Nanobody substitutions against a rhodanese domain-containing protein

The target is a rhodanese domain-containing protein from Actinopteri: MAISDKDISYSDLKALLTKSNKGLLVVDVRTKEEVDRGHIPGSIHIPVDTVESALALDPAEFQAKYGVPKPPLDTPELVFHCQMGRRGGVATDKARGLGFQKAVNYAGGYQEWSEKEG

The starting nanobody, numbered sequentially like the target, is: QVQLVESGGGLVQAGGSLRLSCTASGRTSSIAGMAWFRQAPGKERDRVSAITWSLGYTWYHDSVKGRFTISRDNAKNTVYLQMNSLKPEDTAVYYCAANKGYTRLDEEYFDYWGQGTQVTVSS

All structures and binding effects described here are computed, not measured.

Trial 1 makes G101I in the binder's CDR3, with no predicted change from the starting design. Gly101 hydrogen-bonds through its backbone to target His39, whereas isoleucine rests against target Val35, Asp36 and His45. The pose shifts and binder Tyr102 loses its packing against Val35 and His45, so gains and losses may cancel. The starting design remains the current lead.

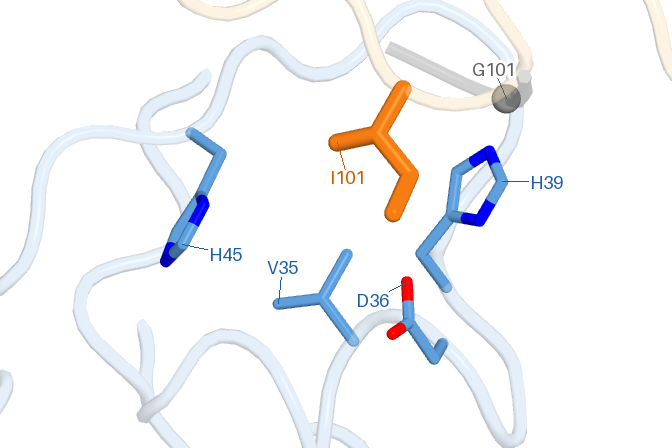
G101I near target Val35, Asp36, His39 and His45, with the old side chain gray, the new one orange and target residues blue. In every panel, a dashed line is a polar contact in that particular model; the discussion ignores those that don't recur across predictions.

In trial 2, incorporating G101I, T103G and R104E is predicted to boost affinity. Ile101 lies against target Val35, His39 and Ser43 through His45. Gly103 gives up threonine's hydrogen bond to the target Tyr66 backbone and only grazes the surface. Glu104 keeps arginine's contacts with target Lys65 and Tyr66 while removing a like-charge pairing with the lysine. Since G101I alone was neutral, extra room or better charge matching probably contributes. All three are carried forward.

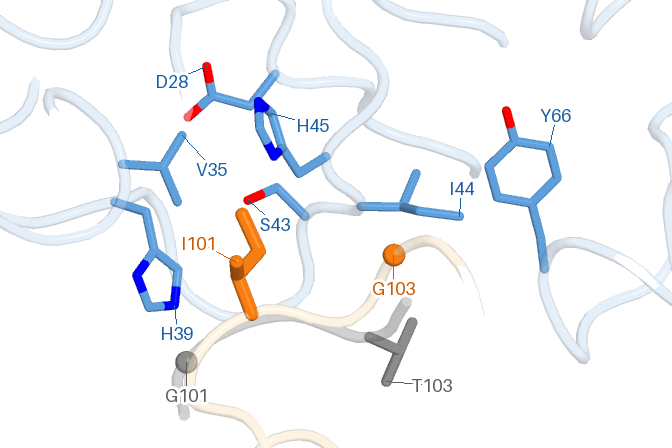
G101I and T103G near target Val35, His39, Ile44, His45 and Tyr66.

Trial 3 tries G103S and L105W, and the computed verdict is much weaker binding. In the current lead, Leu105 makes a backbone-to-backbone hydrogen bond with target Lys65 and touches Tyr66 and Gly67. The variant cannot be placed reliably. Both side chains grow, so crowding is plausible, and the pair is dropped.

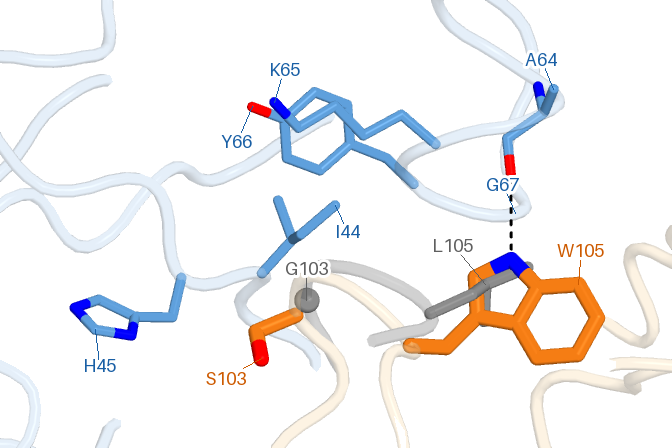
L105W and G103S near target His45, Lys65, Tyr66 and Gly67.

Trial 4, Y57V with Y109D, is a large predicted regression from the current lead. Binder Tyr57 in CDR2 normally covers target Lys22, Val68 and Pro69, while Tyr109 leans on target Lys32. No dependable binding mode emerges without these rings, although their separate costs are unknown. Neither substitution is kept.

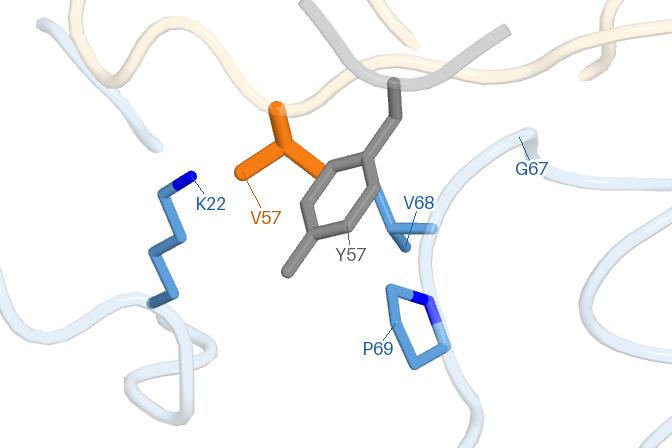
Y57V near target Lys22, Val68 and Pro69.

Making E104V in trial 5 is expected to reduce affinity sharply. Glutamate reaches both Lys65 and Tyr66 of the target, but valine touches only Tyr66. This single substitution suggests that length, negative charge or both matter beside the lysine. Glu104 stays.

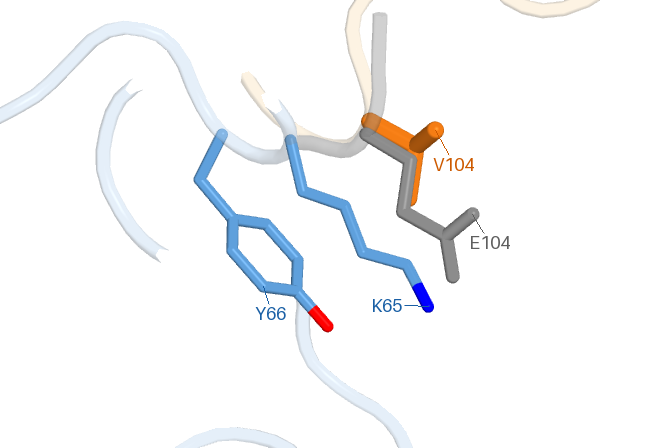
E104V beside target Lys65 and Tyr66.

For trial 6, G103V with L105E, the prediction is far weaker binding, and the pose is uncertain. Valine adds branched bulk where glycine skims target Ile44 and His45, and glutamate puts a charge where leucine meets target Tyr66 and Gly67. Either could be costly, and both are discarded.

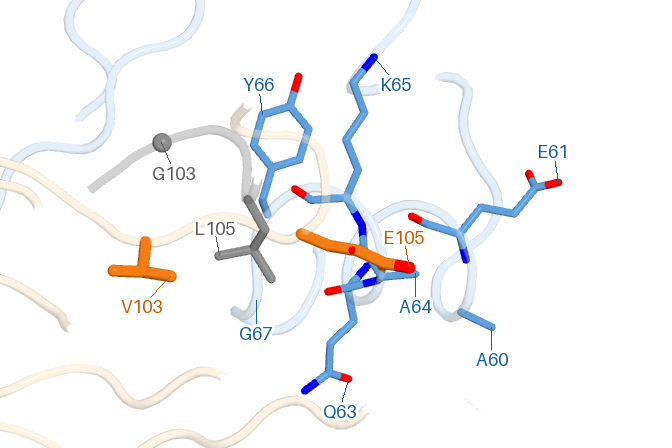
L105E and G103V, laid onto the earlier design's pose, near target Ala64, Lys65, Tyr66 and Gly67.

Trial 7 pairs G103L with L105Q and is modelled as a steep step down. Again no reliable pose is found. Glutamine is uncharged, so an unwanted charge at binder position 105 cannot explain all these losses. Added bulk at 103 and loss of Leu105 remain entangled, and the current lead stands.

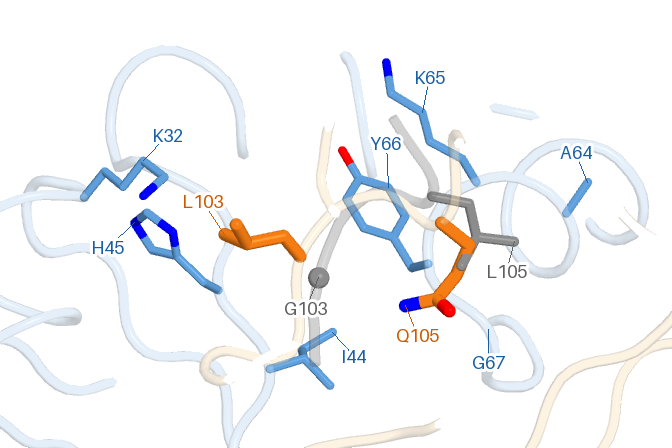
L105Q and G103L near target Ile44, His45, Lys65 and Tyr66.

Introducing G33Q and Y109H in trial 8 is predicted to raise affinity. In CDR1, where glycine made no lasting contact, Gln33 hydrogen-bonds to the target Tyr66 backbone. His109 gives up tyrosine's contact with target Lys32, so that contact appears dispensable. Binder Tyr102 also settles against target Gly42, Ser43 and Ile44. Neither substitution can take sole credit, and both join the current lead.

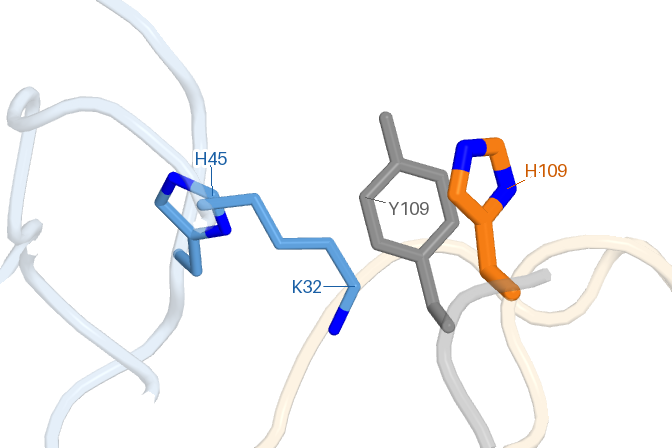
Y109H with target Lys32 and His45.

With Y57F, E104V and L105E in trial 9, the expectation is much poorer binding, and no convincing pose appears. Phenylalanine preserves the ring that meets target Val68 and Pro69, but the other substitutions alter both binder residues lying against target Lys65 and Tyr66. E104V was already damaging alone, so this says little about Y57F. None is retained.

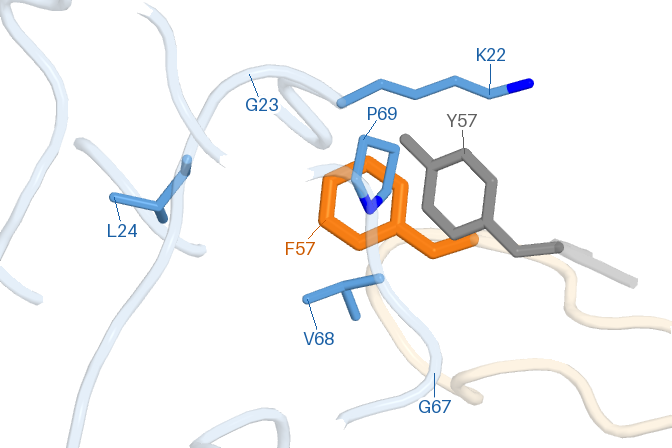
Y57F near target Lys22, Val68 and Pro69.

Trial 10 combines I101S, Y102T and E104Y, a major setback in the predictions. The variant has no trustworthy placement. Small polar residues replace the side chains covering target Val35, His39 and Gly42 through His45, while the acid beside target Lys65 disappears. Lost nonpolar packing is one plausible cause, and the set is rejected.

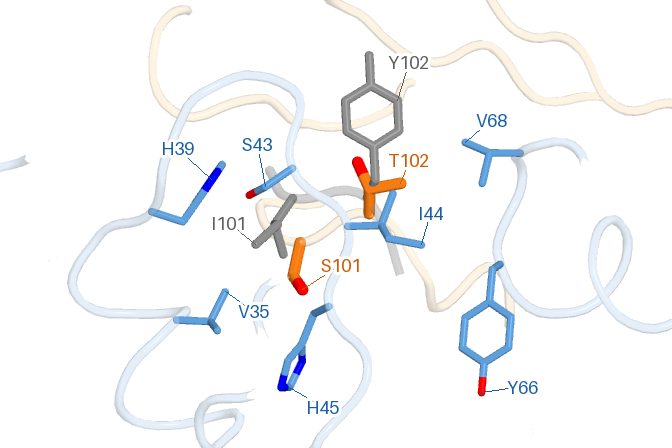
Y102T and I101S near target Val35, His39, Ile44 and His45.

In trial 11, Y102L is expected to improve affinity. Leucine keeps the backbone pairing with target His45 and the contact with Ile44, but sheds tyrosine's contacts with Gly42 and Ser43. Binder Gln33 also loses its hydrogen bond. The contacts alone do not explain the gain, though leucine may fit more comfortably against Ile44. It is carried forward.

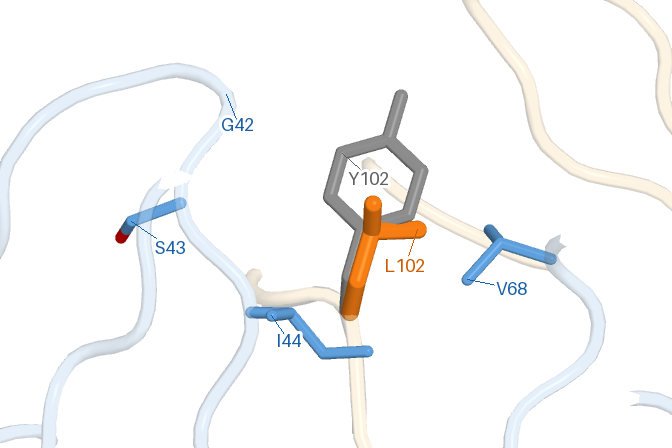
Y102L near target Gly42, Ser43 and Ile44.

Trial 12 brings K100N, L105P and D111S, and the forecast is greatly weakened binding. Asn100 preserves the backbone bond to target His39. Proline has no amide hydrogen to donate, and Pro105 loses the backbone bond to target Lys65. Ser111 trades aspartate's salt bridge with target Lys32 for hydrogen bonds to Lys32 and Asp36. Binder Arg47 and Tyr57 also lose their bonds to the backbone of target Ala64 and Lys22, respectively. The current lead is kept.

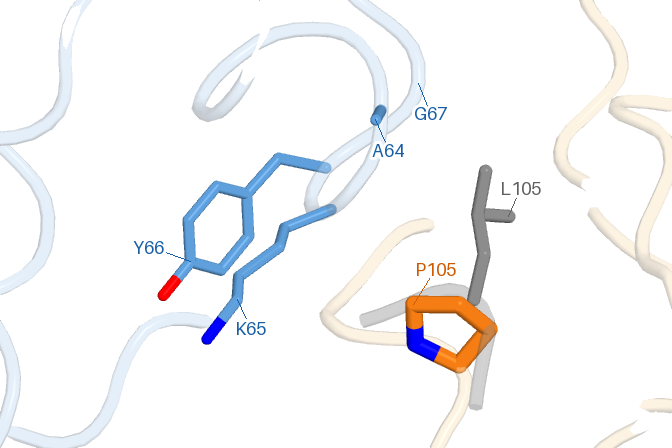
L105P near target Lys65, Tyr66 and Gly67.

Trial 13, K100L, shows essentially no computed change from the current lead. Lysine and leucine both hydrogen-bond to target His39 through their own backbone, which probably explains the tolerance. The substitution is not adopted here.

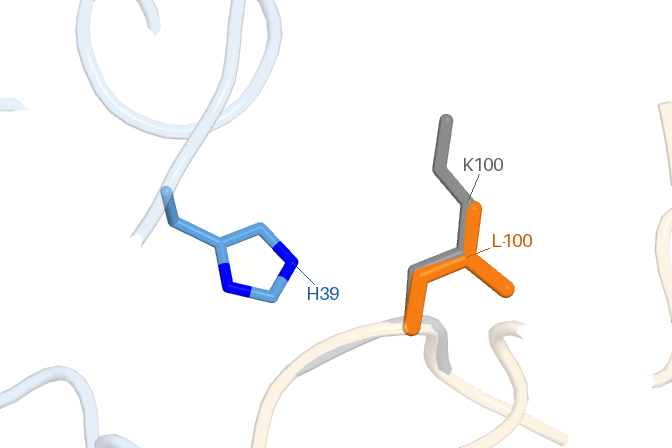
K100L beside target His39.

Adding W59F and G103E in trial 14 is predicted to cut affinity heavily. Phe59 touches target Ala64 just as tryptophan did. Glu103 gains a hydrogen bond to target His45 and a salt bridge with Lys32, but binder Asp111 loses its own bridge to that lysine. The acids may compete, showing that a new salt bridge need not be a net gain. Both substitutions are set aside.

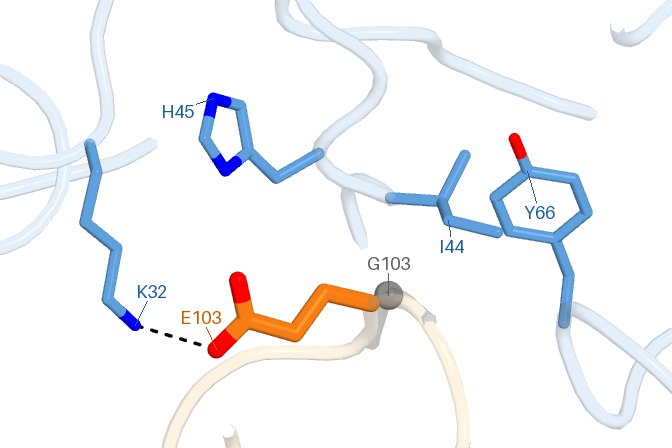
G103E near target Lys32, Ile44, His45 and Tyr66.

Trial 15 joins N99R to K100L, and the model points to stronger binding. Neither asparagine nor arginine at 99 holds a steady target contact, and Leu100 keeps the backbone bond to target His39. Elsewhere, binder Gln33 regains its bond to target Tyr66, and Ile101 gains contact with target Ile44. Since K100L alone was neutral, Arg99 seems to help in this pairing, perhaps by shaping the loop. Both enter the current lead.

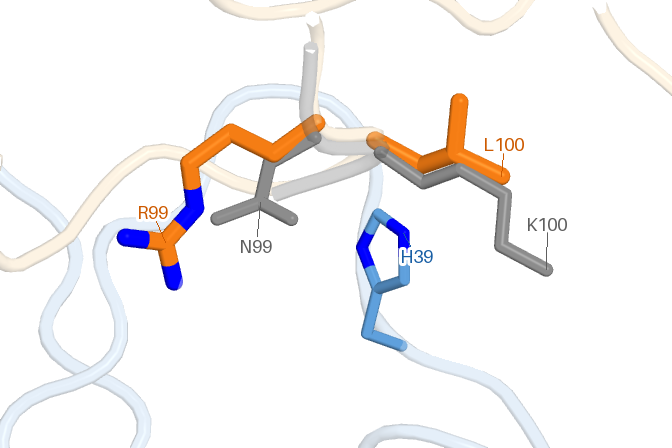
K100L and N99R near target His39.

Trial 16, with Q33G, L102T and D111T, falls far below the current lead in predicted binding. Gly33 loses the bond to target Tyr66, and Thr111 loses the salt bridge with target Lys32. Thr102 still meets target Ile44 and His45 but lacks leucine's backbone bond to Ser43. These losses may add up, and none of the substitutions is kept.

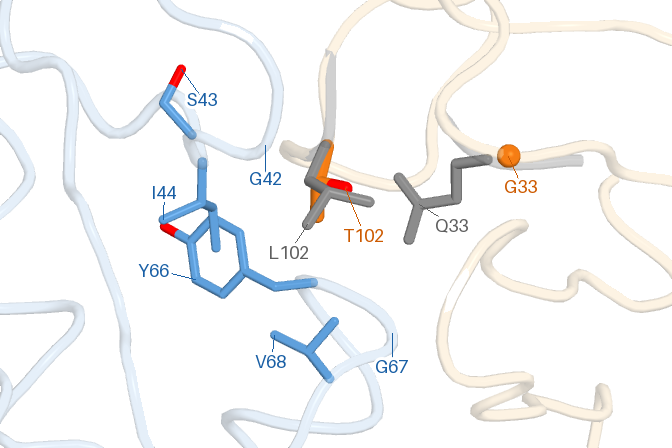
L102T and Q33G near target Ser43, Ile44 and Tyr66.

In trial 17, G103N with L105A is computed to lower affinity greatly. Ala105 retains the backbone bond to target Lys65 but no longer reaches Tyr66 or Gly67. Asn103 presses against target His45, while binder Ile101 loses touch with Ser43 and Ile44, and Gln33 loses its bond. Backbone pairing at 105 seems insufficient to offset this, and the current lead holds.

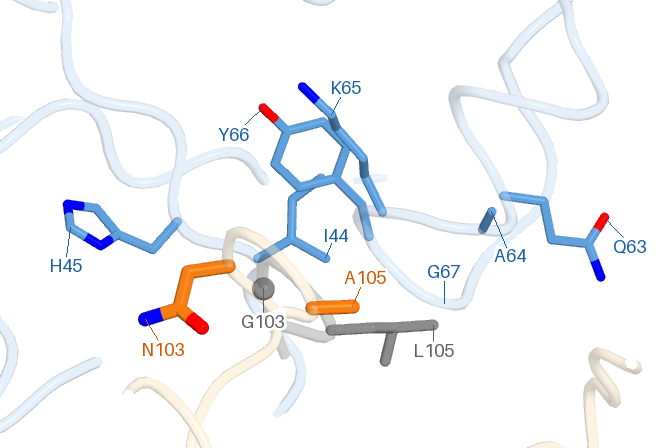
L105A and G103N near target Ile44, His45, Lys65 and Tyr66.

Trial 18 tests Y57D and E104D, for which the prediction is much weaker binding. Asp57 touches only target Pro69, losing tyrosine's contacts with Lys22 and Val68 and its bond to the Lys22 backbone. Asp104 keeps glutamate's charge and its contacts with target Lys65 and Tyr66. That makes Y57D the likelier cause, though the shorter acid may contribute. Neither is kept.

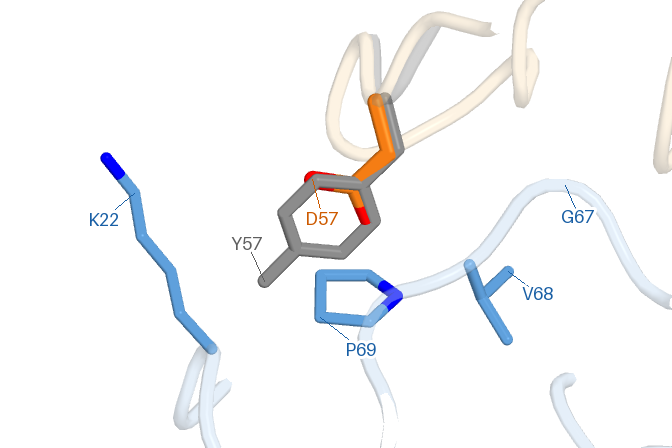
Y57D near target Lys22, Val68 and Pro69.

The best design comes from trial 15 and carries G33Q, N99R, K100L, G101I, Y102L, T103G, R104E and Y109H. It has a confidently modelled interface and is predicted to bind far better than the start: QVQLVESGGGLVQAGGSLRLSCTASGRTSSIAQMAWFRQAPGKERDRVSAITWSLGYTWYHDSVKGRFTISRDNAKNTVYLQMNSLKPEDTAVYYCAARLILGELDEEHFDYWGQGTQVTVSS

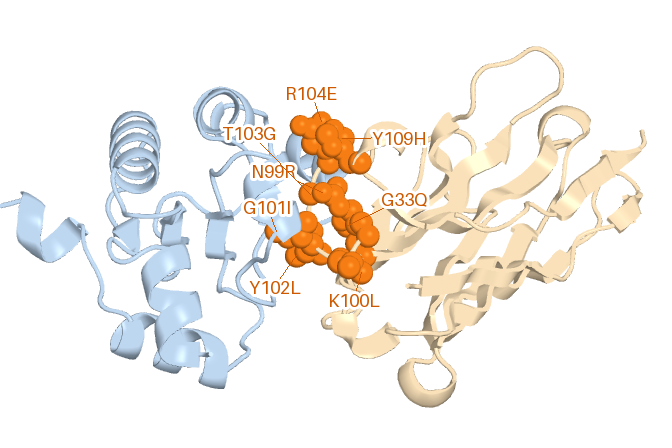
The final complex, with the target pale blue, the binder pale orange and side chains that differ from the start as orange spheres.

Against this target, the predictions favor a CDR3 that combines backbone hydrogen bonds with aliphatic packing. Binder Ile101 and Leu102 cover the patch formed by target Val35, His39 and Ser43 through His45, while Glu104 and Leu105 hold the stretch from target Lys65 to Gly67. Between them, glycine is preferred at 103. Position 100 accepts lysine or leucine, and Arg99 appears to help indirectly. Around this core, the favored design has Asp111 paired with target Lys32, Gln33 bonded to the Tyr66 backbone, Arg47 and Trp59 at Ala64, and Tyr57 across Lys22, Val68 and Pro69.

The predictions disfavor valine at binder position 104 most directly. They also argue against adding a side chain at 103, replacing Leu105, shrinking Tyr57 or putting small polar residues at 101, 102 or 111, although those warnings all rest on substitutions tested in combination.